The target was a transcriptional repressor from Gammaproteobacteria, possibly a single domain of it: MTTPVAKTYDWKQTLRTHGLRATPSTLATLQCLEHASQAMSHDDLTQQLGEQAPDRVTLYRILERLMQVSIVQRYTDSARTQRFALTQLSRTVQ

The starting nanobody, numbered sequentially along its chain, was: EVQLVESGGGLVQPGGSLRLSCAASGVTSSNNAMGWFRQAPGKGREFVATHITRNGKGRTNYADSVKGRFTISRDNAGNSVYLQMNSLRAEDTAVYYCLFNEYDDDDDDDGDLYWGQGTQVTVSS

Folding the sequences together gives this model.
């Protein structure tokens, strides 16, 4: 019995078409957001990425670039924590 | 320190053509992307086309909605990018923004993204 391979977002192609470089850290960040059940804070992303997490400045710059091209959007929760999720537009691409 | 100057927008009838230009100054790396995004009223910024230069090689990418109608190109110096827009439709009406992204020599780091001021394209009879 074979399990069908679920096709997820082609983030490498998406990044390149948007003029961004498909770095390992950027791809990992996008994969975390893709599989998240809710918006993730900076600390959530760092914890999920573990030892492969980029430093805080680099992760913040990754998120900023992704927001500038409308792949990621930012929310503020009731505790004033910044949280990040894929945009609705990026979620409709498979 | 990168600055972008856009031009070429205007009013045109459906089926018409326009050519957008964007000149970059302050560029320090030949490894970069230049391109075009657009934003219609009440919508998010939408990808249109990019031209990416890396290691002396250029690649172009287009949104599906503009393939075959729009052509992105760069001048010989690589600091100006152009968007030839043919067979224009009402749906192409938007503010068009030039994008510049300079790739650093570090494998896991990019420079800042830069945006132009935008140029209005209106397709209406």

All structures and changes in binding described here were computed predictions, not experimental observations.

## Design 1: N101D

The substitution N101D, in the binder's CDR3, was expected to reduce affinity sharply. N101 had hydrogen-bonded to the backbone of the target's G19, and with aspartate the model found no reliable placement for the binder. An amide can donate a hydrogen bond to a backbone carbonyl while a carboxylate cannot, which may explain the loss.

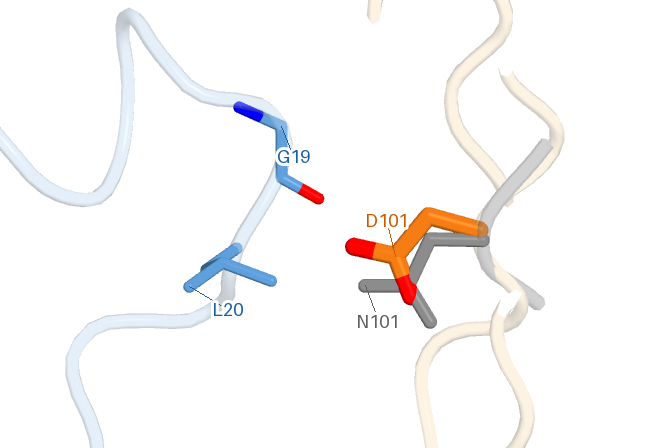
N101D is overlaid on the earlier pose near G19 and L20, with the old side chain gray, the new one orange and target residues blue. Here and below, any dashes link polar atoms that lie close in one sampled model; the text follows the consensus of the predictions, so the two can differ.

## Design 2: D110T and L113V

With D110T and L113V in CDR3, the nanobody was far less likely to bind, by the model. D110 had made a salt bridge with the target's R21 and hydrogen bonds involving R21 and R65, while L113 had rested against L20 and R65. The pair removed a charge and shortened a hydrophobic side chain. No dependable complex emerged, and either change could have been responsible.

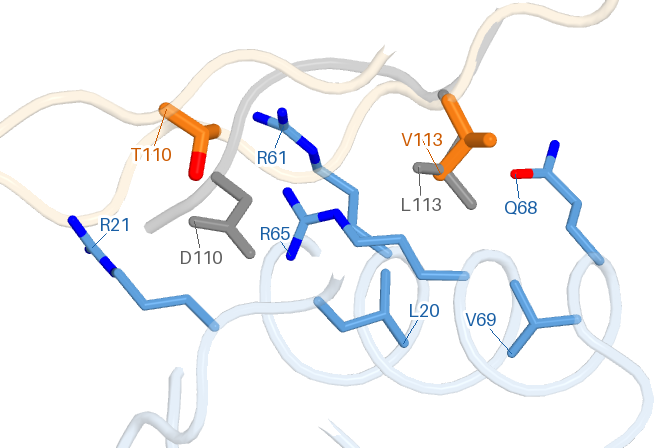
D110T and L113V are superimposed on the earlier pose among L20, R21, R61 and R65.

## Design 3: D104E and L113W

Combining D104E and L113W, both in CDR3, was expected to reduce affinity greatly. D104 had made a backbone hydrogen bond with the target's R21, which glutamate could in principle retain. Tryptophan might have crowded the space L113 occupied beside L20 and R65, but the pose was uncertain and the two effects could not be separated.

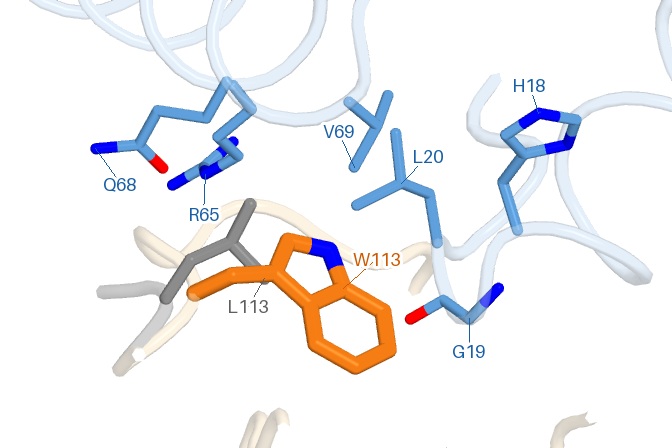
L113W is laid onto the earlier pose beside L20, R65 and V69.

## Design 4: L99Y and D109Q

The CDR3 substitutions L99Y and D109Q made binding much less likely, by the model. L99 had only grazed the target's H18, whereas D109 had formed salt bridges with R61 and R65. Neutral glutamine could not preserve that charge pairing, and tyrosine added bulk. Either might explain why no convincing pose was found.

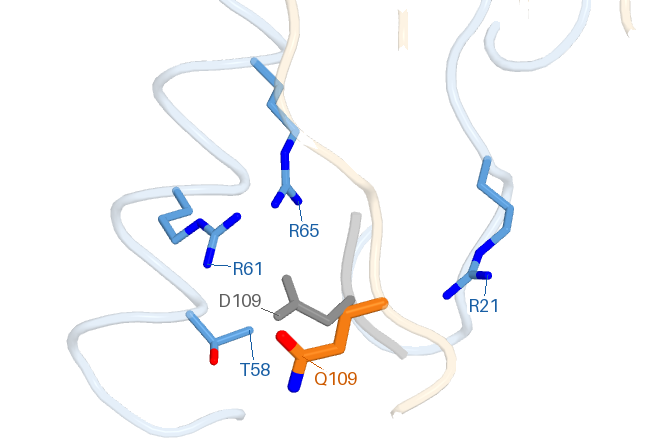
D109Q is overlaid on the earlier pose near R61 and R65.

## Design 5: D109F and L113I

For D109F with L113I, a large reduction in affinity was expected. Phenylalanine removed the acid facing the target's R61 and R65, and isoleucine moved the branch point of the side chain lying against L20. The charge loss looked the more drastic change, but it was not tested alone, and the complex could not be modelled reliably.

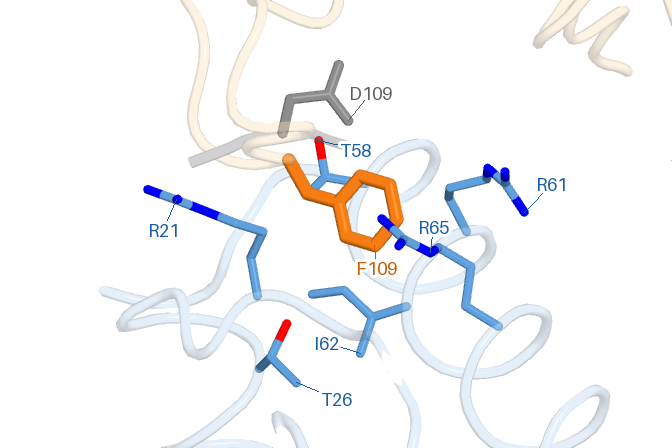
D109F is shown near T58, R61, I62 and R65.

## Design 6: L99F

On its own, L99F left the binder far less likely to bind, by the model, and without a trustworthy pose. Although leucine had made only slight contact with the target's H18, there was perhaps no room for an aromatic ring. If so, L99Y could have accounted for the loss in design 4 regardless of D109Q.

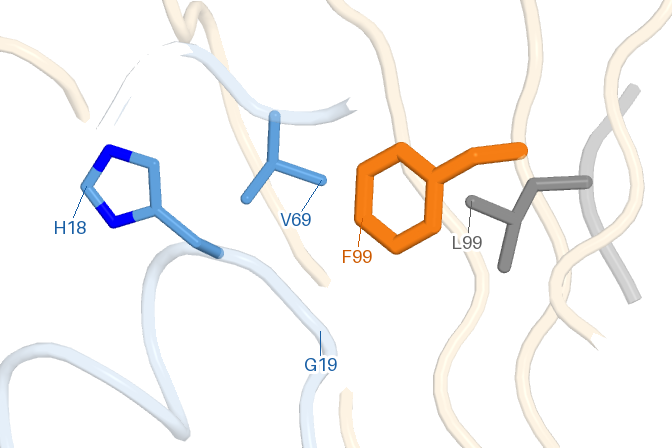
L99F is shown with H18, G19 and V69.

## Design 7: T50Q

In CDR2, T50Q was expected to reduce affinity severely. T50 had hydrogen-bonded to the backbone of the target's T17. Glutamine also makes hydrogen bonds, but its longer reach may not have suited so close an approach. The binder could not be placed with confidence, and the starting design remained the incumbent.

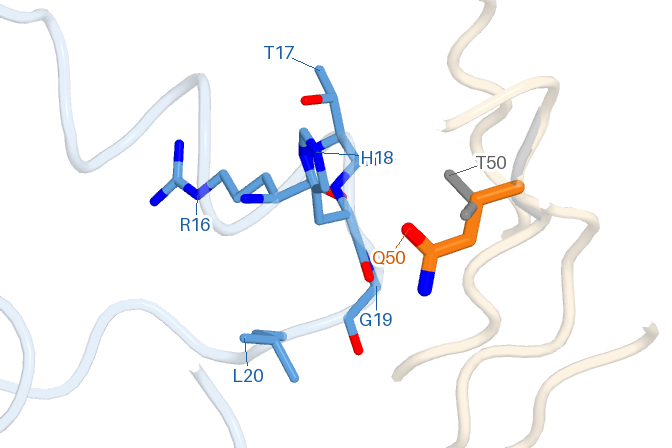
T50Q is superimposed on the earlier pose near T17 and H18.

## Design 8: I52N

Also in CDR2, I52N was expected to enhance affinity greatly. Isoleucine had simply leaned against the target's R16, while asparagine hydrogen-bonded to that residue's backbone. Elsewhere, the binder's D110 gained a salt bridge with R65. A small amide apparently suited the exposed backbone near this helix end better than a hydrocarbon did. This design became the incumbent.

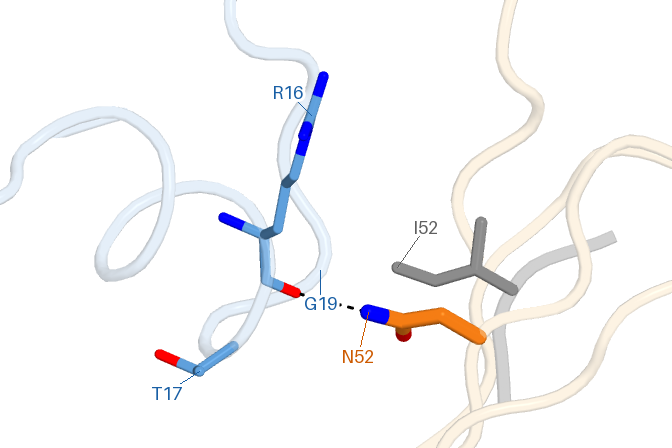
I52N is shown beside R16, T17 and G19.

## Design 9: G111W

Adding G111W in CDR3 made binding more likely, by the model. In the incumbent, glycine had scarcely reached the target's R61 and R65. Tryptophan lay against L20, R21 and R65 and made backbone hydrogen bonds with R61 and R65, its broad ring plausibly suiting both the leucine and the long arginine side chains.

Nearby in the binder, E102 gained a backbone hydrogen bond with R21 and D109 gained hydrogen bonds to T23 and S25, although D110 gave up contacts with R61 and R65. W111 was carried forward with N52.

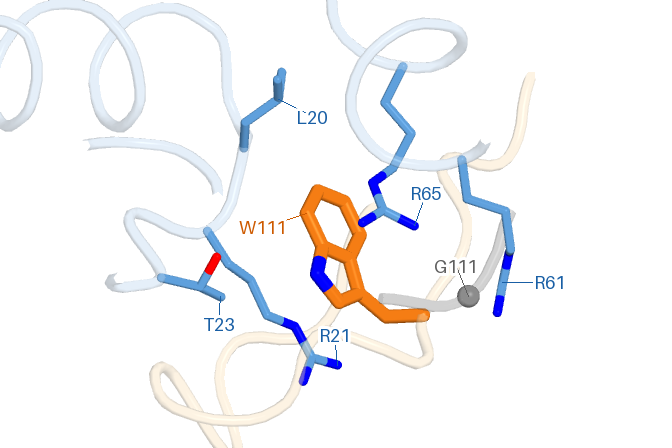
G111W is shown among L20, R21, R61 and R65.

## Design 10: W111S

W111S was expected to reduce affinity relative to the new incumbent. Serine only brushed the target's R21 and R65, and the binder's E102 and D109 lost their bonds to R21 and S25, respectively. L113 gained contact with R65, but this seemingly could not replace the ring, so tryptophan stayed.

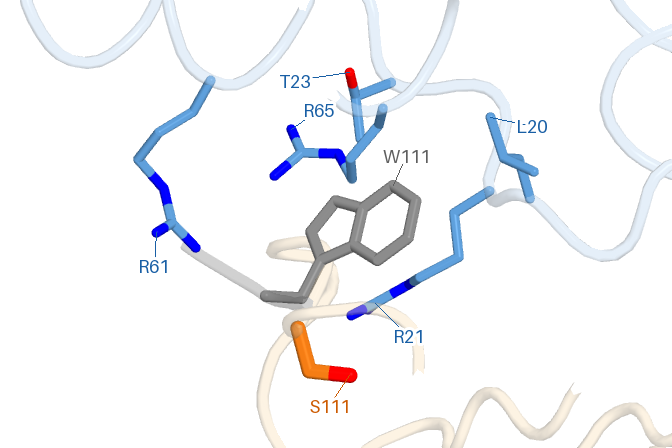
W111S is shown near L20, R21 and R65.

## Design 11: D108Y

By the model, the CDR3 substitution D108Y made binding far less likely, and no credible pose remained. D108 had been in only marginal contact with the target's R21 and T23, so direct contacts did not explain the loss. Its charge or its influence on loop shape may have mattered.

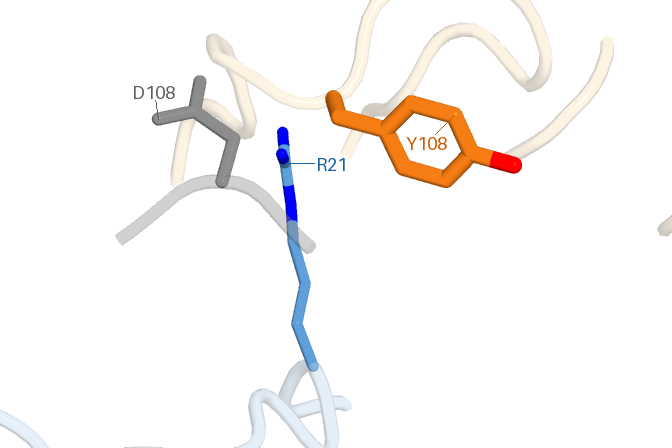
D108Y is laid onto the earlier pose beside R21.

## Design 12: A33T and W111S

Pairing A33T in CDR1 with W111S was expected to reduce affinity steeply. Threonine lay against the target's G19, as alanine had. Serine again lost the ring's contacts, the bonds from E102 and D109 to R21, T23 and S25 disappeared, and the binder's R59 came near the like-charged R16. Because W111S alone had cost less, A33T probably added to the penalty, perhaps through extra bulk against G19.

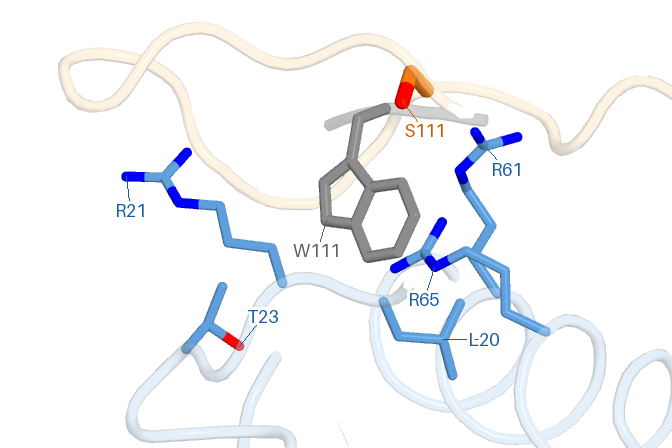
W111S, from the paired design, is shown with R21, R61 and R65.

## Design 13: R59E and Y103F

Together, R59E in CDR2 and Y103F in CDR3 were expected to enhance affinity. Position 59 only skimmed the target's Q13, before and after. Y103 had rested on G19, while phenylalanine lightly touched G19, L20 and R21. These contacts did not explain the gain, though swapping a positive charge for a negative one might suit an arginine-rich surface. Both substitutions entered the incumbent.

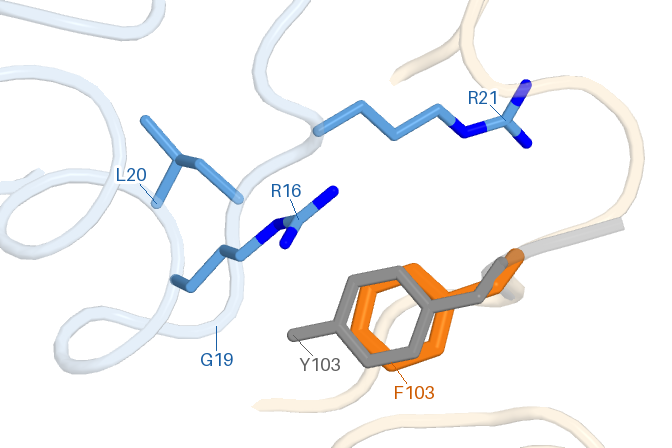
Y103F is shown near G19, L20 and R21.

## Design 14: F103Y

The reversal F103Y was expected to leave affinity essentially unchanged. Tyrosine settled against the target's R21, where phenylalanine had made only light contact. With the hydroxyl apparently unimportant, the previous gain most likely came from R59E. The incumbent kept F103.

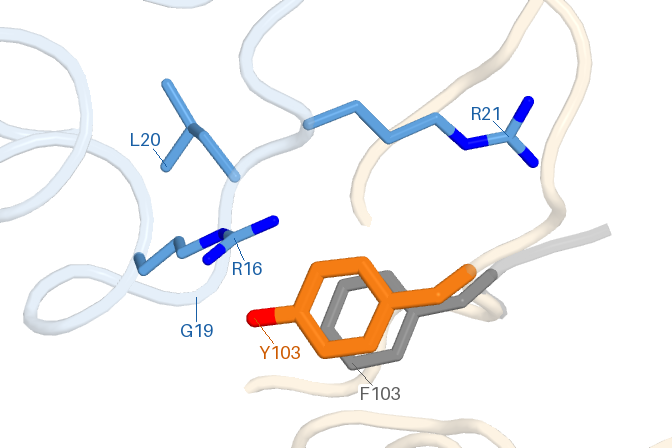
F103Y is shown beside G19, L20 and R21.

## Design 15: T50H

With T50H in CDR2, binding became much less likely, by the model. Threonine had bonded to the backbone of the target's T17 and touched H18. Histidine contacted T17, H18 and G19 and bonded to the R16 backbone instead, while the binder's N52 lost its own bond there. L113 gained contact with R65, but D109 lost packing against T23 and W111 against L20. Like glutamine, histidine was probably too large for this position.

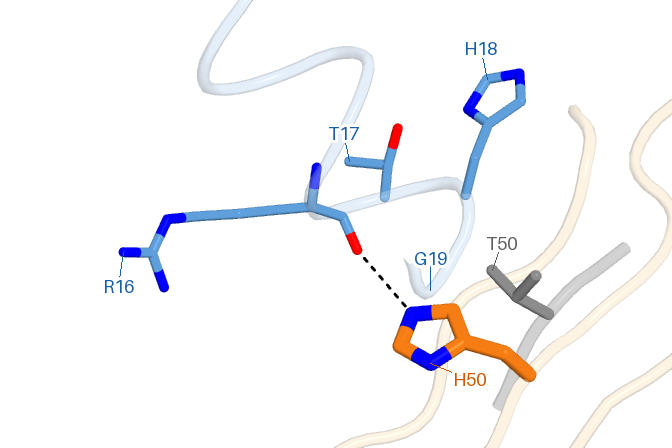
T50H is shown with R16, T17, H18 and G19.

## Design 16: W111G

Restoring glycine through W111G was expected to reduce affinity. A backbone hydrogen bond with the target's R65 survived, but the ring's contacts with L20, R21 and R65 vanished. The binder's F103, D104 and D107 gained contacts with R21, while E102 lost its bond there and D109 lost contacts with S25 and T58. As with serine, the rearranged loop apparently could not make up for tryptophan.

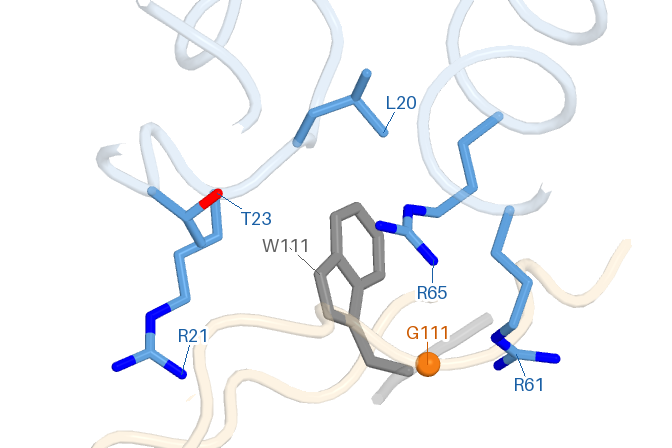
W111G is shown among L20, R21, R61 and R65.

## What the predictions favored

The best overall was design 13, carrying I52N, R59E, Y103F and G111W. It had a confidently modelled interface and was expected to enhance affinity greatly over the start: EVQLVESGGGLVQPGGSLRLSCAASGVTSSNNAMGWFRQAPGKGREFVATHNTRNGKGETNYADSVKGRFTISRDNAGNSVYLQMNSLRAEDTAVYYCLFNEFDDDDDDDWDLYWGQGTQVTVSS

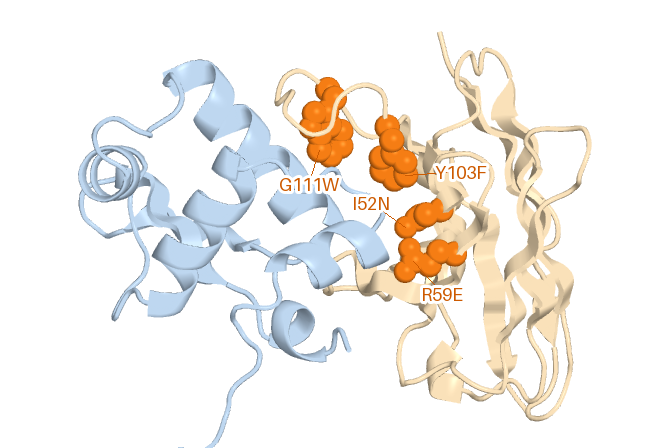
The final complex is shown with the target pale blue, the binder pale orange and the side chains that differ from the start as orange spheres.

The predictions favored compact polar side chains along the target's backbone from R16 to G19: N52 at R16, T50 at T17 and N101 at G19. The framework residues F37, F47 and W115 supplied aromatic contact around T17, H18, Q68 and V69.

Toward the target's arginines, the model preferred a large ring at binder position 111, covering L20, R21 and R65, within an acidic CDR3. There D110 and D112 paired with R61, D109 bonded to T23 and S25, and L113 lay against L20. Glutamate appeared preferable to arginine at 59, while either phenylalanine or tyrosine served at 103.

The changes to avoid, by these predictions, were larger side chains at 50 and probably 33, aromatic rings at 99 or 108, an acid at 101 and small residues at 111. Positions 104, 109, 110 and 113 were altered only in pairs, all predicted to fare poorly, so their individual needs remained uncertain.